Scientist: A histidine sits among leucines on a helix of our target, the UPF0102 protein FM114_07000 from Actinomycetes. That helix and a strand form the site for a nanobody, numbered here sequentially along its chain.

The target is: MDTRTPTRSHDQRVGRLGEDLADAHLRGLGWQIIERNWRCREGELDIIARDPDPASRGTLVFVEVKYRSGLGFGDPLEAVTRAKVAKLRQLGLTWLRQQRDRGRPPLTEDIRIDAIGVLRRAGQPHEVTHVRGITR

The starting binder is: EVQLAESGGGLVEPGGSLRLSCAASGRTSSIVGMGWGRQAPGKQRELVATINNRGRIYYVDSVKGRFTISRDNAKNTVYLQMNSLKPEDTAVYYCNAVSRRSRDTYTQSWGQGTQVTVSS

Here is the predicted structure of the unmutated complex.
């Protein structure tokens, strides 16, 4: 029987609130959401989406979402390190292999990793910052 | 800055209709998409419908065929026509806008909300 503390479930729920706002942002841009909260043994991907940008044939985008409330934690995107980007790339390749193994080859060969930071401030509109192509 | 003002909420019987409006003001030229979310008591806010500046539309499955989103670009106004309303549609409805801040950076704004109540 799982007796884990409510604290872990609470942290996951807070992250989900940030993901819901990121999802709304991406759909507002006209992107297609393919999958959320995909997991494997090595980790997880927050949002997998397709960017139908007319300047390309569409791009498969793995989106990392960071949520912060209040001003004491700084820019949410500061937590997206080079090591985290490398991990996200490895997870993205695993997801792609699983899609091929399931007879669902990708519609496009172009992939990208994006980050979305969500900052909630009391009494103010949510601040959502979307940075495309976090490869540094 | 983009400011959003919702109107059109109210009390309606099941099966009835309402039309919500959301007027955008401020830096409206930066808006790349608008839409509606809703939040029922005790539940998380969910996205309902969106329309981007190229006319691409999204609806959550629970409202497809009943709700229609449209936009009047000359007035910077988005509408949500809600038909065949059900008690489950009872919620505060919030207008949403996605705006470009820079070449690679966007922001998101939400309005204050308008109450929709569907009850006998």
């Amino acid at each position: 029987m799982d007796t884990r503390t409510p604290t872990r479930s609470h942290d996951q729920r807070v992250g989900r609130l940030g993901e819901d706002l990121a999802d709304a942002h991406l759909r507002g841009l006209g992107w297609q959401i393919i999958e959320r909260n995909w997991r494997c043994r090595e980790g997880e991907l927050d949002i997998i989406a397709r960017d139908p940008d007319p300047a390309s044939r569409g791009t498969l985008v793995f989106v990392e979402v960071k949520y912060r409330s209040g001003l004491g934690f700084g820019d949410p995107l500061e937590a997206v390190t080079r090591a985290k980007v490398a991990k996200l790339r490895q997870l993205g390749l695993t997801w792609l292999r699983q899609q091929r193994d399931r007879g669902r080859p990708p519609l496009t060969e172009d992939i990208r990793i994006d980050a979305i930071g969500v900052l909630r401030r009391a009494g103010q509109p949510h601040e959502v910052t979307h940075v495309r192509g976090i490869t540094r | 800055e983009v400011q959003l003002a919702e109107s059109g909420g109210g009390l309606v019987e099941p099966g009835g209709s309402l039309r919500l409006s959301c007027a955008a003001s401020g830096r409206t030229s930066s808006i790349v998409g608008m839409g509606w979310g809703r939040q029922a008591p005790g539940k998380q806010r969910e996205l309902v419908a969106t329309i981007n500046n190229r006319g691409r539309i999204y609806y959550v499955d629970s409202v497809k065929g009943r709700f229609t989103i449209s936009r009047d670009n000359a007035k910077n106004t988005v509408y949500l026509q809600m038909n065949s309303l059900k008690p489950e549609d009872t919620a505060v409805y919030y207008c949403n806008a996605v705006s470009r801040r820079s070449r690679d950076t966007y922001t998101q704004s939400w309005g204050q909300g308008t109450q929709v109540t569907v009850s006998s």

Colleague: Every structure and binding effect we discuss is a computational prediction, with no measurement behind it.

Scientist: Do T50Y, N52F and D104K together make a better or a worse binder?

Colleague: A far worse one, by prediction. The binder's T50 and N52, in CDR2, hydrogen-bond to the target backbone at R27 and L29, while D104 in CDR3 only grazes the strand. The variant cannot be placed reliably. Large rings may crowd the helix end, though no single substitution can be blamed.

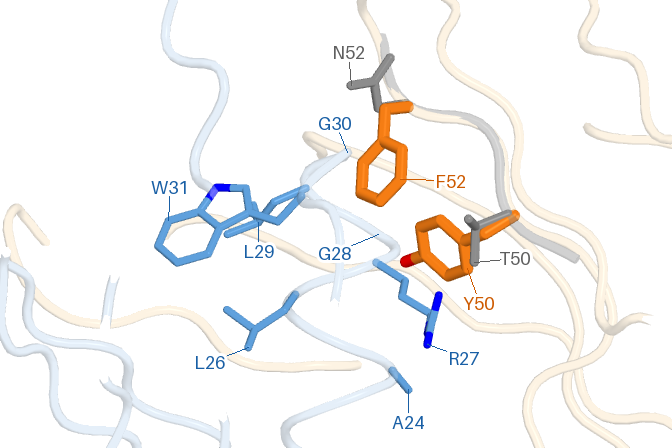
N52F and T50Y are laid onto the earlier pose near target R27 to G30, with old side chains gray, new ones orange and target residues blue. These views use one predicted model apiece and draw its polar contacts as dashes; the discussion ignores those that don't recur across predictions.

Scientist: Do N52K, Y58L and D104Y do anything to binding?

Colleague: Yes, they are predicted to weaken it greatly, leaving no trustworthy pose. The binder gives up the asparagine that bonds to target L29, and the CDR2 ring, Y58, that lies against target R27. Either loss could matter, as could the added bulk at 104.

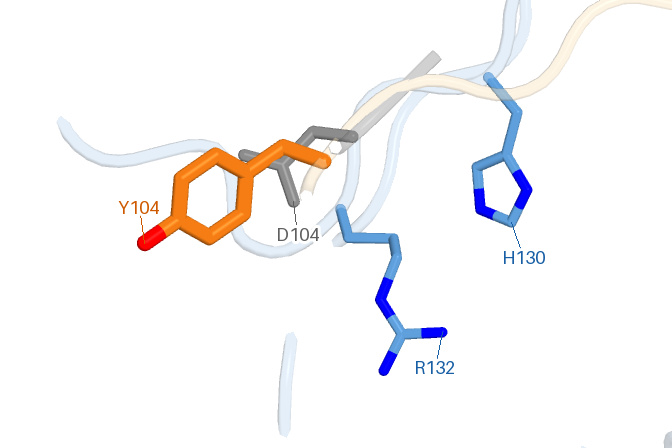
D104Y is shown with target H130 and R132.

Scientist: Will the target be bound less tightly after N52R, Y58A and T107R?

Colleague: Yes, much less tightly, the model says, and the pose is uncertain. The same two CDR2 side chains go, and T107 in CDR3, which skims target V128, becomes long and charged. Extra positive charge may suit this arginine-bearing site poorly.

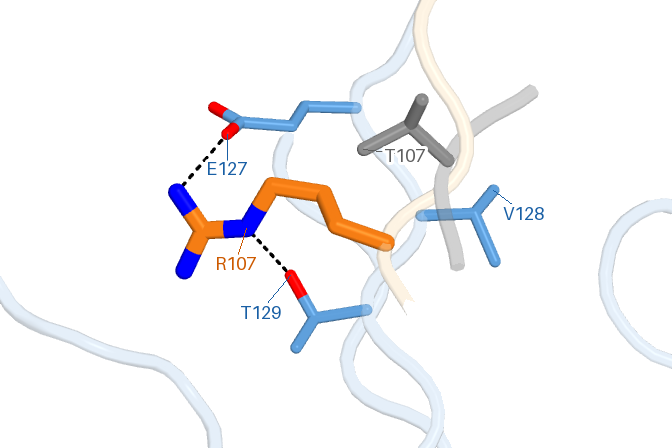
T107R is shown with target E127, V128 and T129.

Scientist: Does the candidate with T50I, R56S and Y106F bind more tightly than the current lead, our starting design?

Colleague: No, predicted binding is far weaker, with no dependable placement. Isoleucine lacks the hydroxyl of T50, and serine may fall short of target G30, whose backbone bonds to R56 in CDR2. Y106 in CDR3 rests on target H25, L29 and H130. Phenylalanine keeps that ring, so I suspect the CDR2 substitutions more.

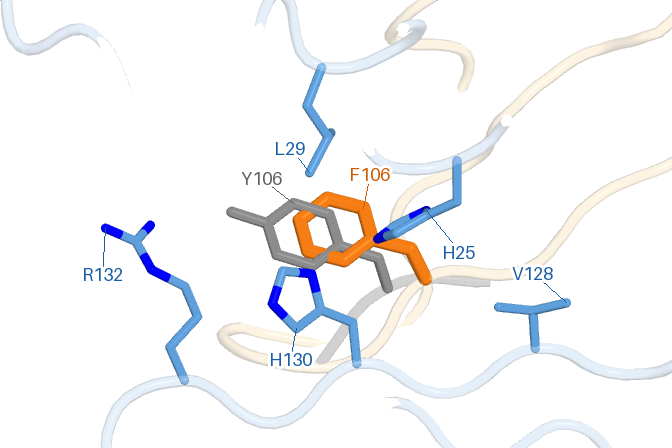
Y106F is shown with target H25, L29, V128, H130 and R132.

Scientist: If we introduce T105R and Y106R, should we expect improvement?

Colleague: No, expect a steep decline. In CDR3, T105 brushes target T129 and H130, while Y106 bridges helix and strand. No convincing complex emerges, perhaps because the arginines bring charge to a partly hydrophobic patch near target R132.

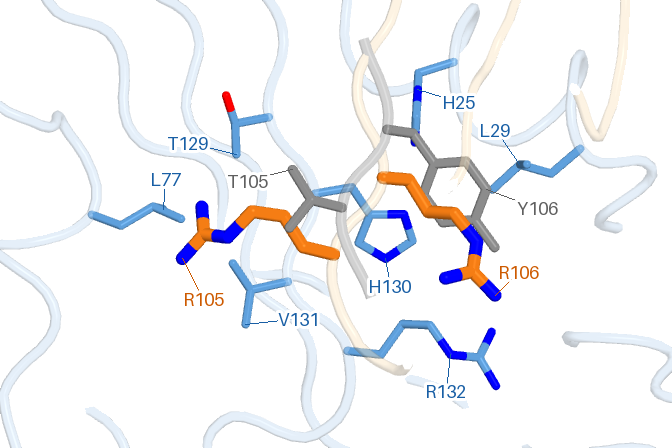
Y106R and T105R are shown with target H25, L29 and T129 to R132.

Scientist: How would you assess Y58K, V98L and Y106R: better or worse?

Colleague: Far worse in the prediction, with the pose unresolved. The binder's rings at 58 and 106 both become positive side chains, the lysine next to target R27. V98 in CDR3 fits against target H25 and L29, where leucine might be too large, but these effects cannot be separated.

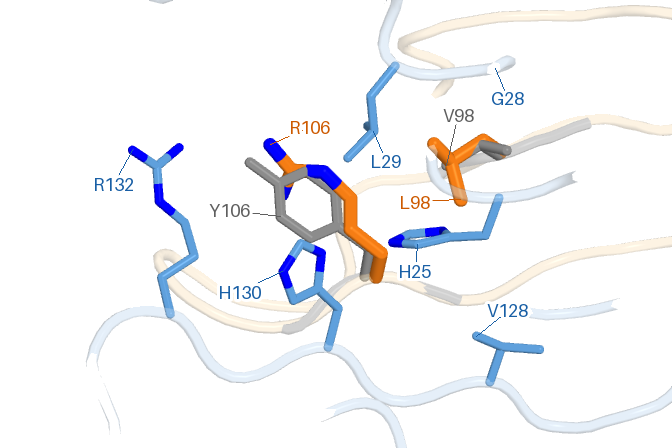
Y106R and V98L are laid onto the earlier pose near target H25, G28, L29 and H130.

Scientist: Does Y58D alone affect binding at all?

Colleague: Yes, it sharply weakens computed binding, and no credible pose remains. Aspartate might seem a natural partner for target R27, but tyrosine offers a broad face for the arginine to lie against. I infer that this surface matters more than an opposite charge.

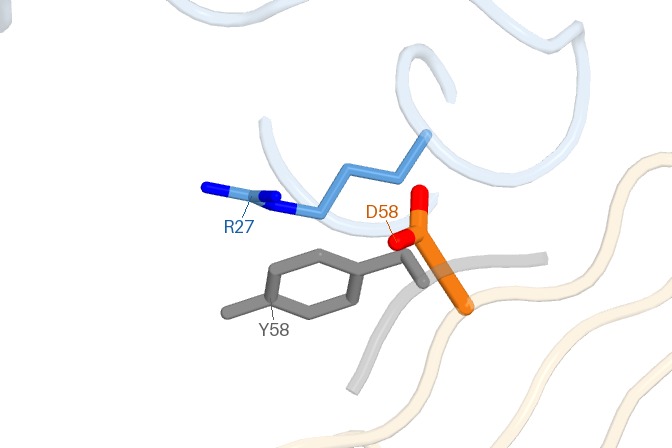
Y58D is shown with target R27.

Scientist: Is the target held less tightly after Y58F and T105V?

Colleague: No, it is predicted to be held more tightly, and this becomes the current lead. The binder's F58 still rests against target R27, so the hydroxyl looks dispensable. V105 keeps light contact with target T129 and H130 and reaches V131, while binder N52 settles against target G30. Each substitution sheds a hydroxyl, possibly making burial easier, but neither earns the credit alone.

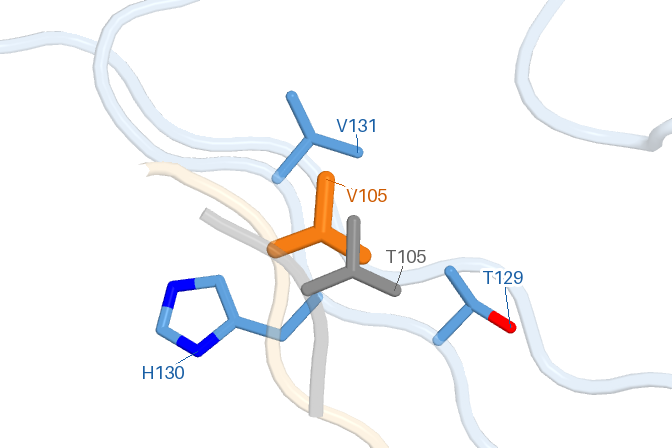
T105V is shown with target T129, H130 and V131.

Scientist: Does the T107E variant bind more tightly than the current lead?

Colleague: No, modelled binding is weaker. The binder's threonine lightly touches target H25, V128 and T129, and glutamate loses T129. That small difference hardly explains the result. Threonine's branched shape may favor the extended backbone needed alongside the target strand.

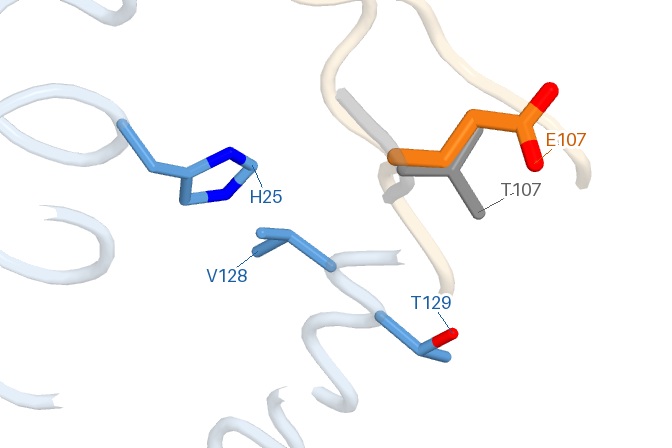
T107E is shown with target H25, V128 and T129.

Scientist: Should we expect improvement from R54N, D104E and Y106L?

Colleague: No, expect no meaningful change, so the current lead stays. In CDR2, position 54 loses its contact with target P54. The binder's E104 and L106 preserve the lead's backbone hydrogen bonds to target R132 and H130, and leucine covers L29, H130 and R132 as tyrosine does. Elsewhere, binder T50 shifts its bond from target R27 to G28, L47 leaves R27, and Q108 gains a bond to H25. A ring at 106 seems optional in this combination.

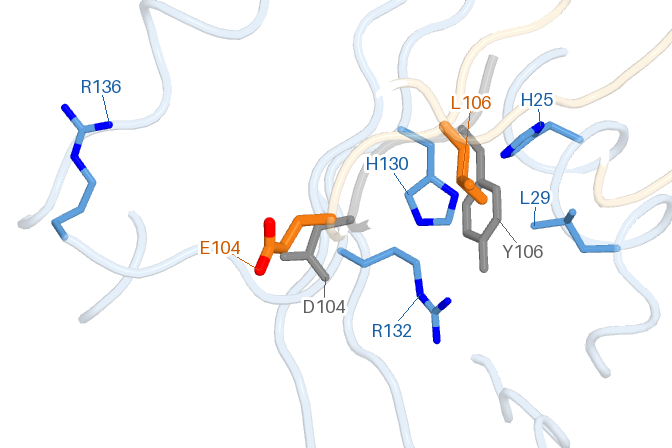
Y106L and D104E are shown with target H25, L29, H130, R132 and R136.

Scientist: Does R100K make a better or a worse binder?

Colleague: Neither, it is predicted to stay comparable and is not kept. R100 in CDR3 puts a positive charge near target R132, whereas lysine makes no lasting contact. Any repulsion relieved is apparently minor.

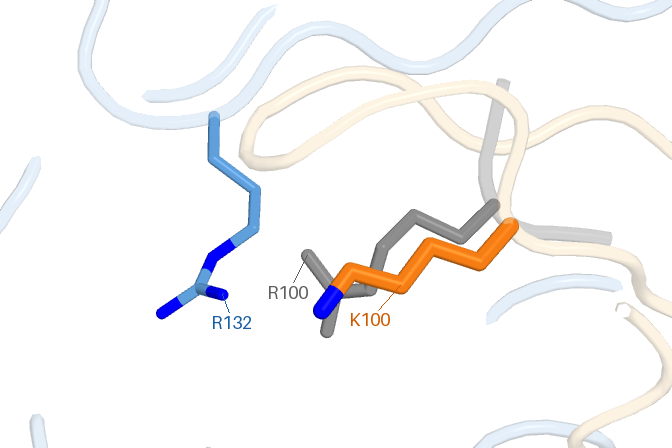
R100K is shown with target R132.

Scientist: Do N52S, R54Y and R101H have any effect on binding?

Colleague: Yes, they are computed to weaken it severely. The binder's S52 only skims target G28 to G30, without asparagine's hydrogen bond to L29. Y54 loses target P54, and H101 in CDR3 loses faint contacts with target E127 and T129. Since an earlier candidate tolerates losing the P54 contact, the shortened side chain at 52 is my main suspect.

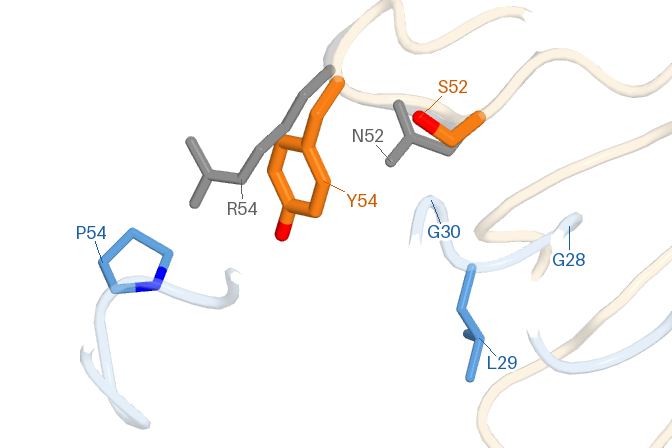
N52S and R54Y are shown with target G28, L29, G30 and P54.

Scientist: Will V105A leave the target bound less tightly?

Colleague: No, more tightly by prediction, so it joins the current lead. CDR3 shifts along the target strand, with alanine grazing V128 rather than T129 to V131. Binder D104 moves its backbone bond from target R132 to H130 and meets V131, and Y106 gains H25. Meanwhile, binder T50 and V98 lose contact with target G28 and L29, respectively. The benefit may come from this rearrangement more than from alanine's own contact.

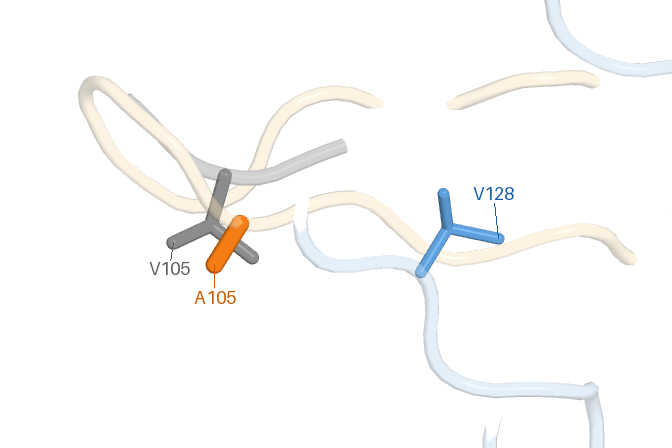
V105A is shown with target V128, with the old binder laid onto the new pose.

Scientist: Does the candidate with R56H, V98N and Y106Q bind more tightly than the current lead?

Colleague: No, it is expected to bind far more weakly, and its placement is doubtful. Histidine may not reproduce the bond from binder R56 to target G30. Binder V98 and Y106 both cover target H25, with Y106 also on L29, and polar amides plausibly suit that surface poorly.

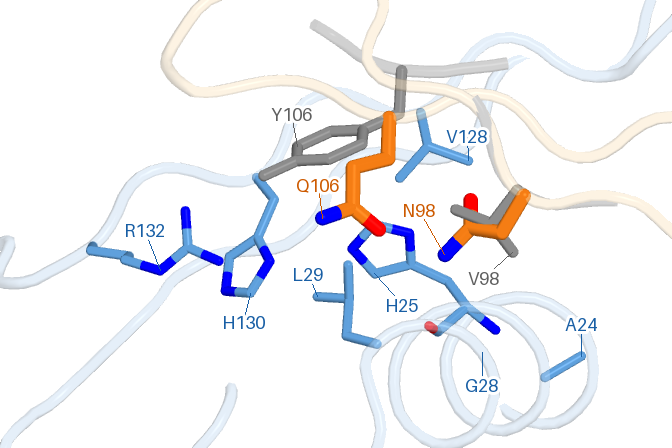
Y106Q and V98N are laid onto the earlier pose near target H25, L29, V128 and H130.

Scientist: If we introduce S30G, A105V and Q108M, should we expect the binder to improve?

Colleague: Yes, improvement is expected, and all are kept. Binder position 30, in CDR1, makes no stable contact either way. With valine back at 105, CDR3 resumes its earlier alignment and D104 again bonds to target R132. Q108 in CDR3 bonds to the target backbone at L21 and H126. Methionine instead nestles against target L21, H25 and V128, pairing its backbone with V128. That hydrophobic fit is a plausible source of the gain, though no candidate isolates it.

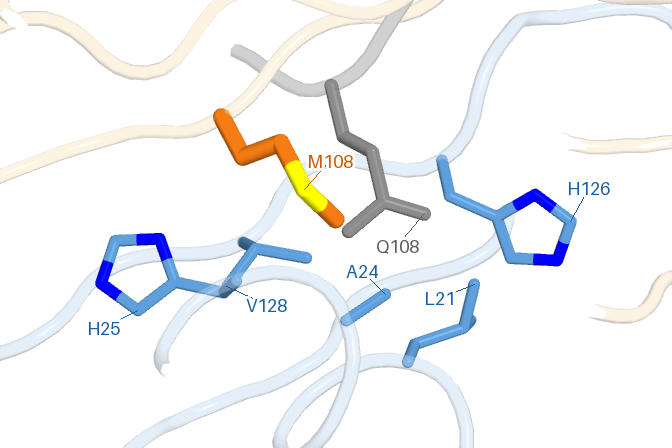
Q108M is shown with target L21, A24, H25, H126 and V128.

Scientist: Which design comes out best overall?

Colleague: That one, carrying S30G, Y58F, T105V and Q108M. It is predicted to bind far better than the start, with a confidently modelled interface.

Its sequence is: EVQLAESGGGLVEPGGSLRLSCAASGRTSGIVGMGWGRQAPGKQRELVATINNRGRIFYVDSVKGRFTISRDNAKNTVYLQMNSLKPEDTAVYYCNAVSRRSRDVYTMSWGQGTQVTVSS

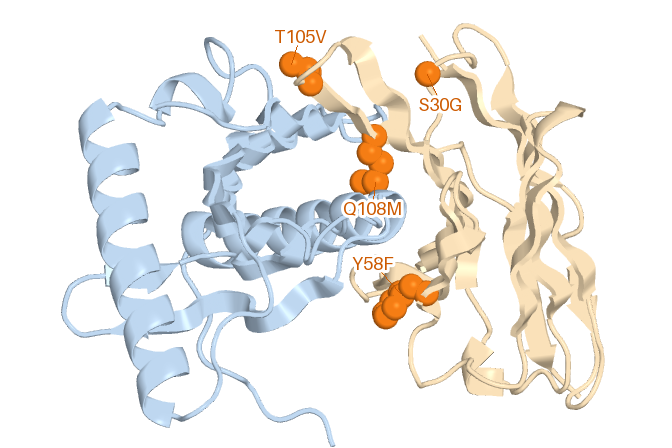
The final complex has the target pale blue, the binder pale orange and the side chains that differ from the start as orange spheres.

Scientist: So what does this target want from a binder?

Colleague: At the helix end, the predictions favor keeping binder T50, N52 and R56 to hydrogen-bond with the target backbone, and an aromatic ring at 58 against target R27. Between helix and strand, they favor hydrophobic side chains: valine at 98, tyrosine or perhaps leucine at 106, and methionine at 108. Framework Q44, L47 and W110 add contacts along the helix.

CDR3 pairs its backbone with the target strand through 104, 106 and 108, with valine or alanine at 105 and threonine at 107. The predictions disfavor aspartate at 58 and glutamate at 107. Judging only from combined substitutions, also avoid replacing the CDR2 hydrogen-bonding side chains, putting polar amides at 98 and 106, or adding arginines at 105 to 107.